# Shaping a minibinder against an acyl-ACP thioesterase

An isoleucine on a strand, flanked by lysines and an arginine, marked this site on the acyl-ACP thioesterase from Peptostreptococcaceae. A 63-residue helical minibinder lay across it in the starting model.

Target sequence: MLKTYSENYIVDFRDVDRYYDIKIPQLLEIMGTVSTKHTNELGFDPFYLIRQGLAWILYEWKVDIETTKLYAQTIKIETFAVDRKGMYFIRYFGIYDKDDKLIGRAAAKWVVINTMQRKIVKLPQEILEAAKINIEELNENQKYIYDMPEKPLRLEKRQDDFIQTIFPIRFYDIDSNHHANNVKYVDWAIESLHQHEDFLKKYKVSHLSITYKKETGEDGDIICKTYMDNLRTYHEIYSSKNILLTVLELKWTERPQ

Starting binder: MSEEAKELLEELKKMIEEIENYSDDDDNKSYADIIKRFLDNAEDPTPDYLKYFIELLKEVRKS

Structure prediction before any mutation:
């Protein structure tokens, strides 16, 4: 029996931008919620690891999305997790439209750490057993989701010209762990293009790749450096102390007329 | 940082670089990159801390 989980979600007015396109940060929040519900159904509440001196650390997100014109539709989020050598999990997502057509896929990489020593540890055996799926029994859509590219995002030497944007850290940006919410970095990257030649009026995100480097504290400003290469953008997000926190690559397509 | 830790750090960096440049195993590349993140964030790592990651990376490569 496959250990997959699915949940329907009605895309509502709060989930879309001024063009009625689903906001990518909101899509990440929806998928994260579905992931949490899956782990709860497996018997592992959010505090399970904390009671053992352990914590989940999100290392990476990758998202491909074909269309963002989802306002007032019921979408389905499917999720399953696969361990890699017992050392880290990749949590996969399928995004299905109202006609049950697969319109997107995503993958998130998670590790477990010992919180006192800040050391990666092997995934707990009971979680591995509970989440185990048989890869050979995946259907065609699930195989496409599983085939999400796994290469780490490497920040290469970026050229010369960049857009610099400074964002204040705001009250709601900080989660219960006293760090900026992982989704907020996507907000900052997209918002860095707000004032650039009507870019956000013309284009929407079709691909997101993000790698988290270091957590930030509760104070100071965020510095985002955005590099443009046609319809690919690269973003480096720094703390006010000029420490690199997160790197992103976004790919863009034209908004439908 | 001790002389032993410096030697272990160089060994670990060479292992990571070898995987990043020459491995065709995407799981190994991902794990090397994750370990690299932890090294970049470590202040004054001890020899035991570094030995742990060296052994961990060796174990992953054998899988």

The structures and binding effects below all came from computation, with nothing measured. Each design was built on, and compared with, the best so far, called the incumbent. Replacements always refer to the binder.

## The strand around target Ile120

F53Y, in helix 3, was predicted to bind far better than the start. The phenylalanine had rested against target Ile120. Tyrosine kept that contact, reached target Lys119 and hydrogen-bonded to the Ile120 backbone, although binder Tyr49 lost its contacts. The added hydroxyl probably let one side chain both cover the strand and satisfy a polar group on it. This design became the incumbent.

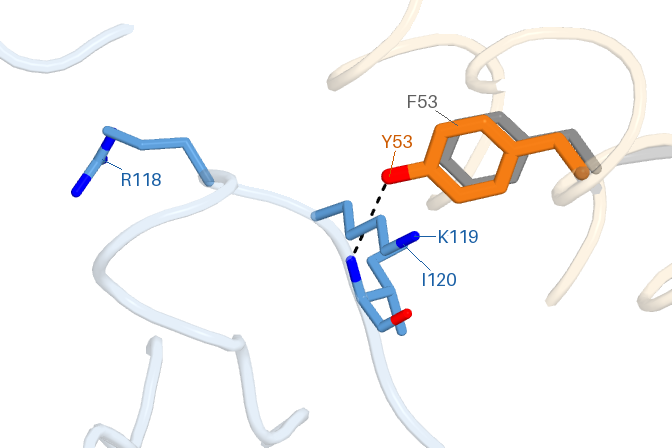
F53Y beside target Arg118, Lys119 and Ile120, with the old side chain gray, the new one orange and target residues blue. Each close-up shows one of several predicted models, with close polar atoms joined by dashes; the text goes by what most predictions agree on, which may be fewer bonds.

Y31F/I35V, both in helix 2, ranked better and was carried forward. Phe31 touched target Met87, Tyr88 and Ile120 just as tyrosine had, and position 35 still only grazed Ile120. This largely nonpolar patch may have had no use for a hydroxyl, but the contacts did not explain the gain or show which replacement produced it.

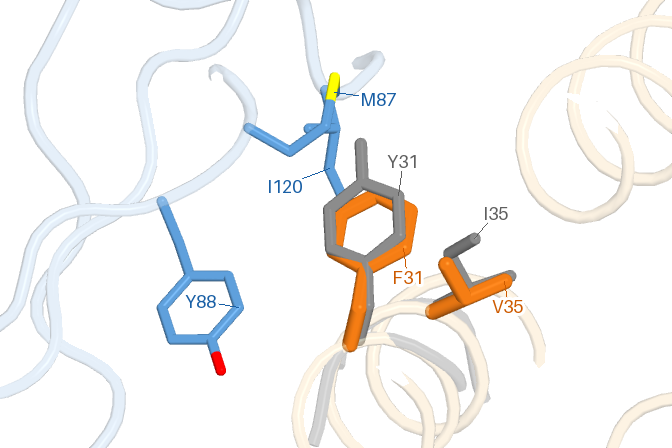
Y31F/I35V with target Met87, Tyr88 and Ile120.

The calculation strongly disfavored N41D/Y52F. In helix 2, Asp41 formed a salt bridge with target Lys214 but gave up asparagine's hydrogen bond to the target Lys213 backbone. In helix 3, Phe52 stayed against target Lys119 but lacked the hydroxyl to bond with the Ile120 backbone. The salt bridge apparently could not make up for these losses.

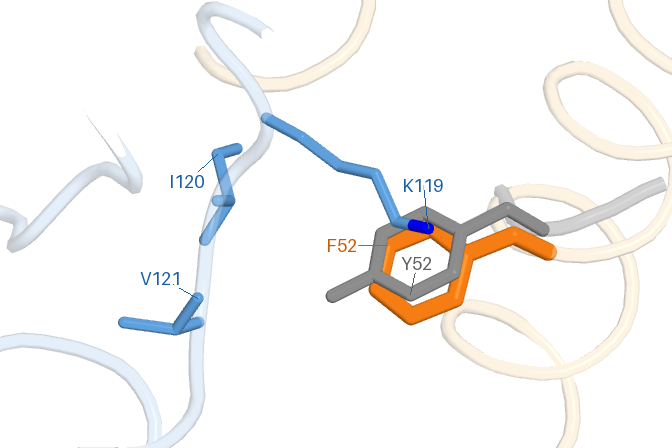
Y52F beside target Lys119, Ile120 and Val121.

## Helix 2 and the target's hydrophobic patch

F38L/Y49R ranked far worse. Binder Phe38 had spanned target Val111, Ile113 and Ile120, whereas leucine reached only Ile120. In helix 3, Arg49 traded tyrosine's contact with target Lys119 for a hydrogen bond to the target Gln117 backbone. Poorer hydrophobic coverage was a plausible cause, as was adding positive charge beside a basic strand.

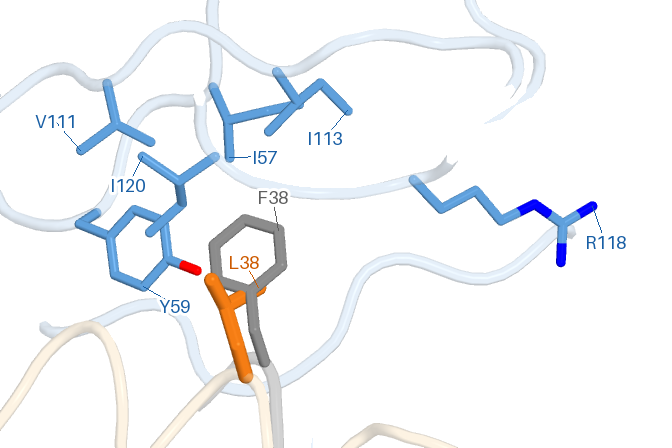
F38L with target Ile57, Tyr59, Val111, Ile113, Arg118 and Ile120.

D27E/F38I/V60L was predicted to bind far worse. Glu27, early in helix 2, preserved aspartate's salt bridge to target Arg84. Ile38, like leucine, touched only target Ile120. Late in helix 3, Leu60 lost valine's contact with target Met87 and its backbone hydrogen bond to target Lys85. Either loss could have mattered.

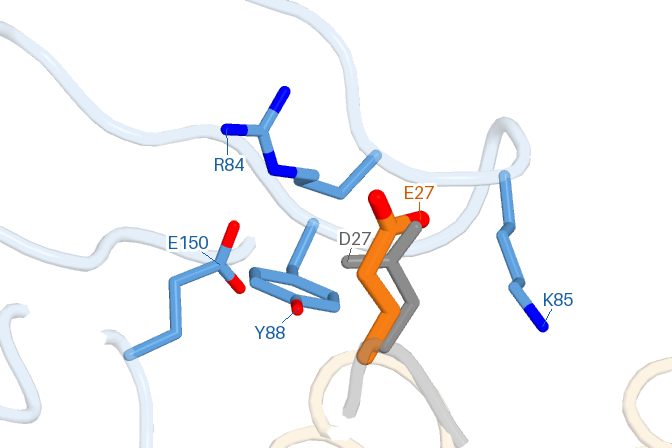
D27E among target Arg84, Lys85, Tyr88 and Glu150.

With I34F/V60Q, the design ranked far worse. Phe34, in the middle of helix 2, gained target Ile57 and Ile120 but left Tyr88, while Gln60 kept its backbone bond to target Lys85. The whole binder shifted, pulling its Asp25 and Asp27 from their contacts with that lysine. The ring may have been too bulky for the space isoleucine filled, though it was not tested alone.

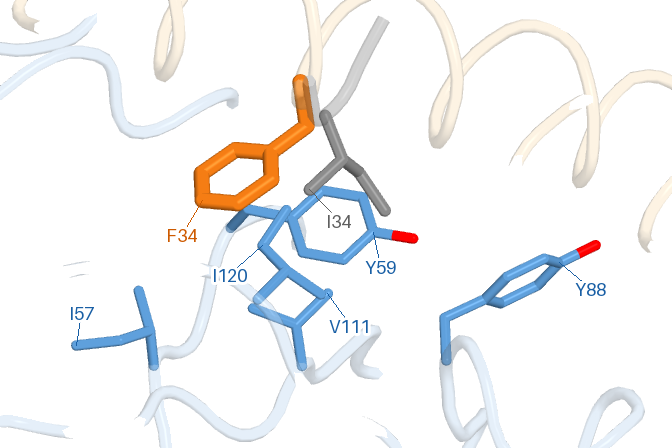
I34F with target Ile57, Tyr59, Tyr88, Val111 and Ile120.

## Target Arg84, Lys85 and Tyr59

D27W was disfavored by the calculation. Tryptophan spread over target Val82, Asp83, Arg84, Tyr88 and Ile90, but the salt bridge to Arg84 disappeared, as did the one between binder Asp25 and target Lys85. At this basic edge, complementary charge seemed to be worth more than extra surface.

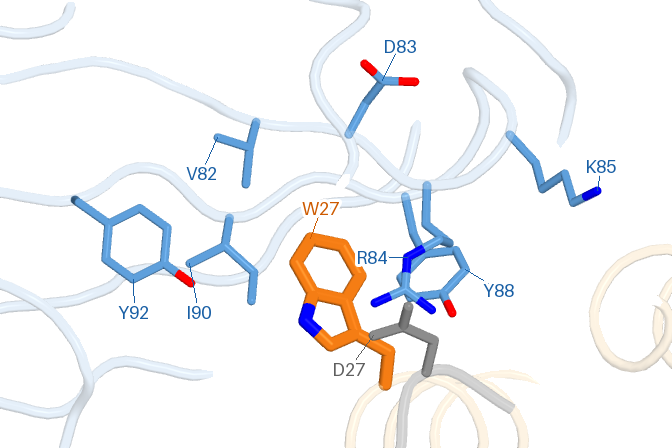
D27W against target Val82, Asp83, Arg84, Lys85, Tyr88, Ile90 and Tyr92.

D33E, in helix 2, ranked about level with the incumbent, which stayed. Glutamate kept the hydrogen bond to target Tyr59 and the contact with target Pro152, lay less closely against Tyr59, and added a salt bridge to target Arg154. Exposed ion pairs often contribute little because they must compete with water, which may have applied here.

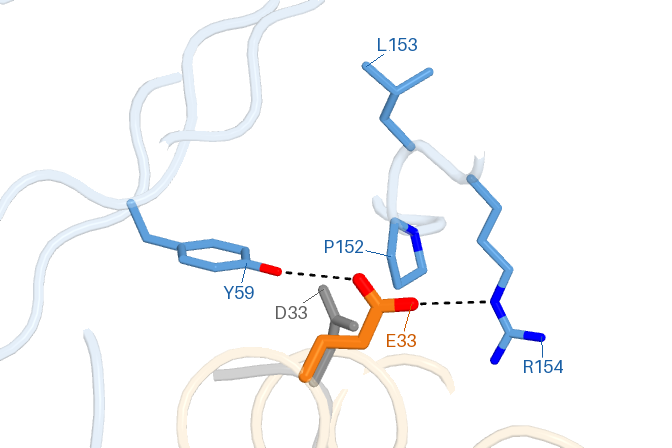
D33E near target Tyr59, Pro152, Leu153 and Arg154.

D25L/D33P/E59A was predicted to bind far worse. Leu25, in the loop before helix 2, and Ala59, in helix 3, gave up salt bridges to target Lys85 and Lys122, respectively. Pro33 lost the hydrogen bond to target Tyr59 and, lacking an amide hydrogen, may have strained its helix. Each replacement also removed an acid facing a lysine-rich surface.

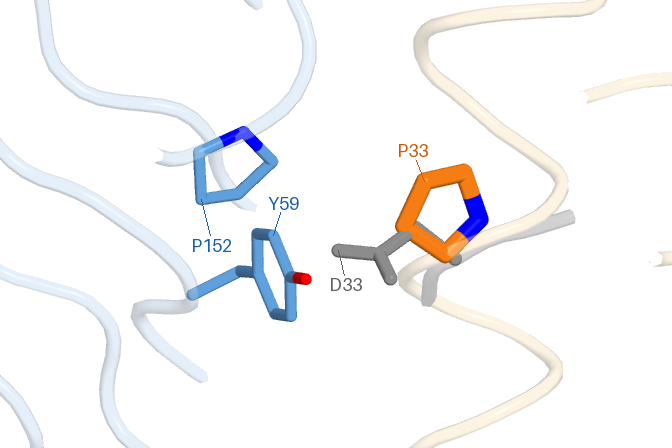
D33P beside target Tyr59 and Pro152.

The calculation placed D27N/S30L/E59D far below the incumbent. Neutral Asn27 lost the salt bridge to target Arg84. In helix 2, Leu30 touched target Tyr59 and Lys109 but could not reproduce serine's hydrogen bond to that lysine. Asp59 kept its charge yet no longer held target Lys122, suggesting that reach mattered too.

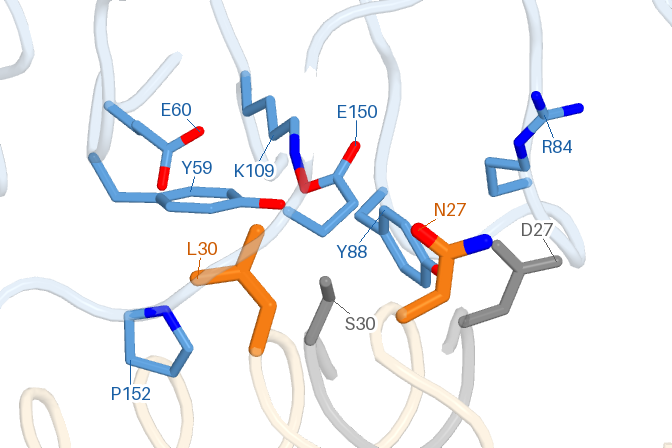
S30L and D27N with target Tyr59, Glu60, Arg84, Tyr88, Lys109, Glu150 and Pro152.

## Both helices, from target Met87 to Lys213

L56F/V60Y, in helix 3, ranked worse. Leu56 had touched only target Met87, and phenylalanine added Ile120, Val121 and Lys122. Tyr60 kept valine's contacts. Elsewhere, binder Phe31 lost target Ile120 and binder Asp27 lost target Lys85, so the neighboring rings may together have crowded the interface.

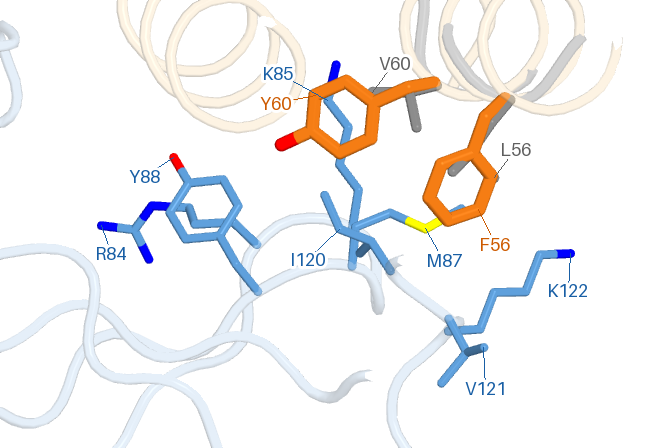
L56F/V60Y with target Arg84, Lys85, Met87, Tyr88, Ile120, Val121 and Lys122.

D33P/F38L was strongly disfavored. Pro33 sat against target Tyr59 without a hydrogen bond, and Leu38 again missed target Val111 and Ile113. Both replacements had appeared in earlier poor designs, which raised suspicion of each without separating their effects.

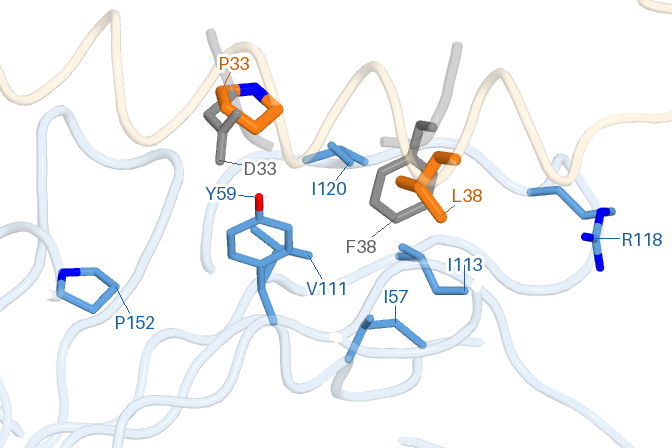
F38L and D33P with target Ile57, Tyr59, Val111, Ile113, Arg118, Ile120 and Pro152.

N21T/F31Q/Y52K ranked far worse. The calculation could not place this binder reliably, so its contacts were unknown. Asn21, in helix 1, had only brushed target Arg154, while Phe31 and Tyr52 had both engaged target Ile120. Exchanging those rings for polar side chains was the likelier cause.

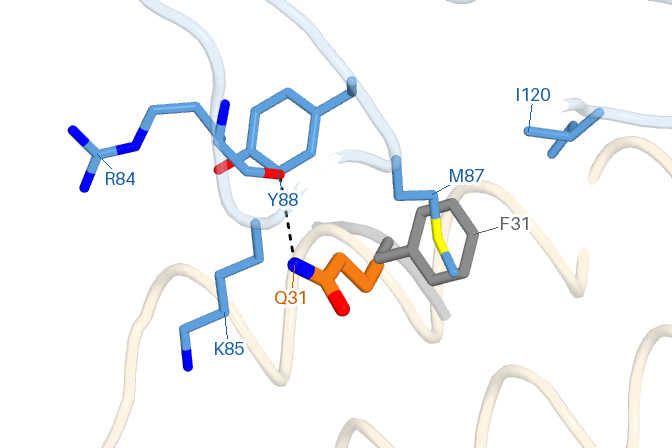
F31Q with target Arg84, Lys85, Met87, Tyr88 and Ile120.

E10K/R37N/L56W was predicted to bind better and became the incumbent. Position 10, in helix 1, had no stable target contact before or after. In helix 2, Asn37 kept arginine's contacts with target Tyr59 and Lys213, including the bond to the Lys213 backbone, but lost those with Leu58 and Tyr212. Trp56 extended from target Met87 to Ile120, Val121 and Lys122.

Broader coverage may have helped, as may removing an arginine from a basic site. However, Phe56 had reached the same residues in a design that ranked worse alongside V60Y, so tryptophan could not be given sole credit.

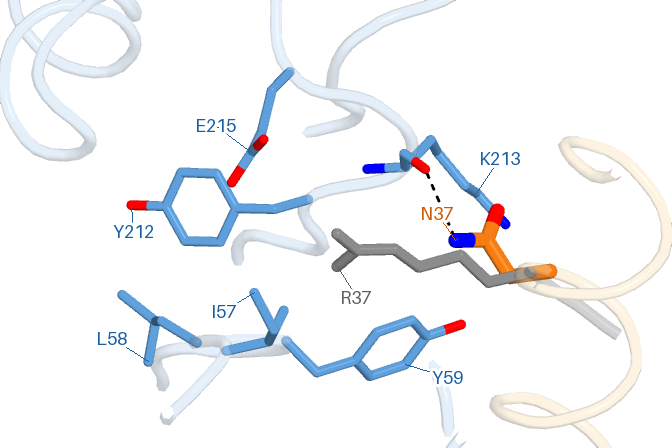
R37N with target Ile57, Leu58, Tyr59, Tyr212, Lys213 and Glu215.

## Target Tyr59 and the Ile120 backbone

D33E/Y52H left the ranking essentially unchanged and was not kept. This time Glu33 only skimmed target Tyr59 and Lys151, losing aspartate's hydrogen bond. His52 preserved tyrosine's contact with target Lys119 and its bond to the Ile120 backbone. The bond from position 33 thus looked dispensable.

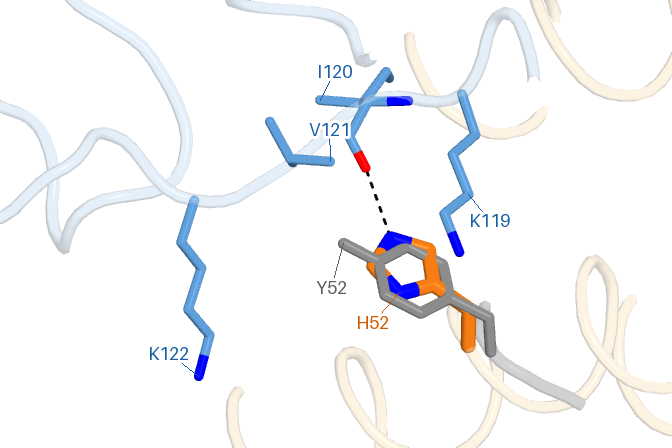
Y52H beside target Lys119, Ile120, Val121 and Lys122.

Y52H alone was neither favored nor disfavored, and the incumbent stood. Histidine again lay against target Lys119 and bonded to the Ile120 backbone, the bond that Phe52 had lacked. A ring able to donate a hydrogen bond appeared to be enough.

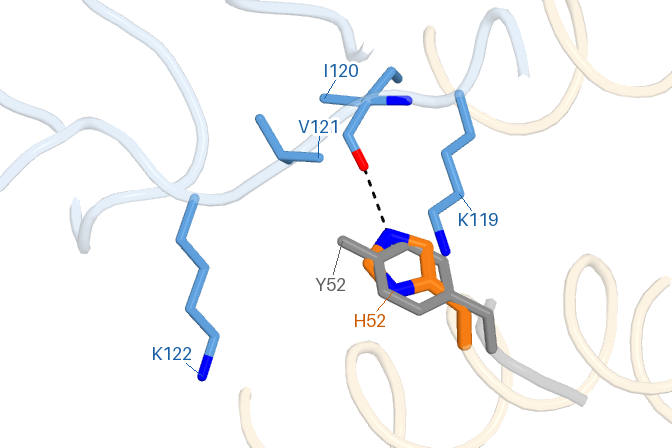
Y52H as a single replacement, with target Lys119, Ile120, Val121 and Lys122.

## The whole interface

The best design carried E10K/Y31F/I35V/R37N/F53Y/L56W. It was predicted to bind far better than the start, with a confidently modelled interface.

Final binder: MSEEAKELLKELKKMIEEIENYSDDDDNKSFADIVKNFLDNAEDPTPDYLKYYIEWLKEVRKS

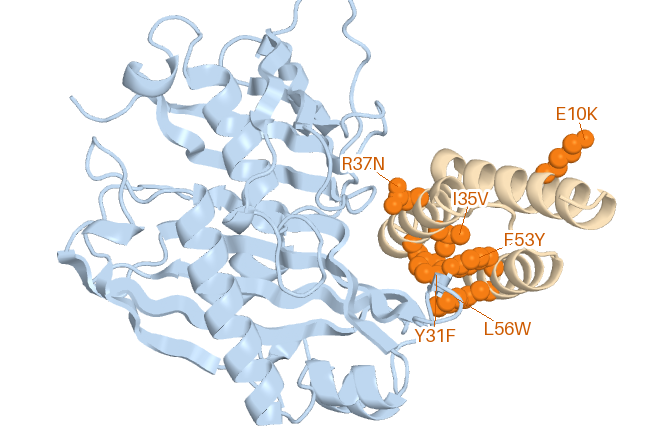
The final complex, with the target pale blue, the binder pale orange and side chains that differ from the start as orange spheres.

The predictions favored surrounding target Ile120 with hydrophobic side chains while hydrogen-bonding to its backbone. Binder Tyr53 gave the clearest evidence, and position 52 accepted tyrosine or histidine. The best design covered the adjoining nonpolar surface with Phe31, Ile34, Phe38 and Trp56, though these were only varied in combinations.

Around that core, the calculation favored binder Asp25, Asp27 and Glu59 facing target Lys85, Arg84 and Lys122, with small polar Ser30 at target Lys109 and Asn37 and Asn41 at the target Lys213 backbone. Position 33 tolerated either acid.

The predictions argued against stripping those acids, putting proline in helix 2, shrinking Phe38, removing the rings at 31 and 52, or enlarging Ile34 or Val60, mostly on evidence from combined replacements. Extra contacts did not pay off in designs that lost the salt bridges at the target's basic edge.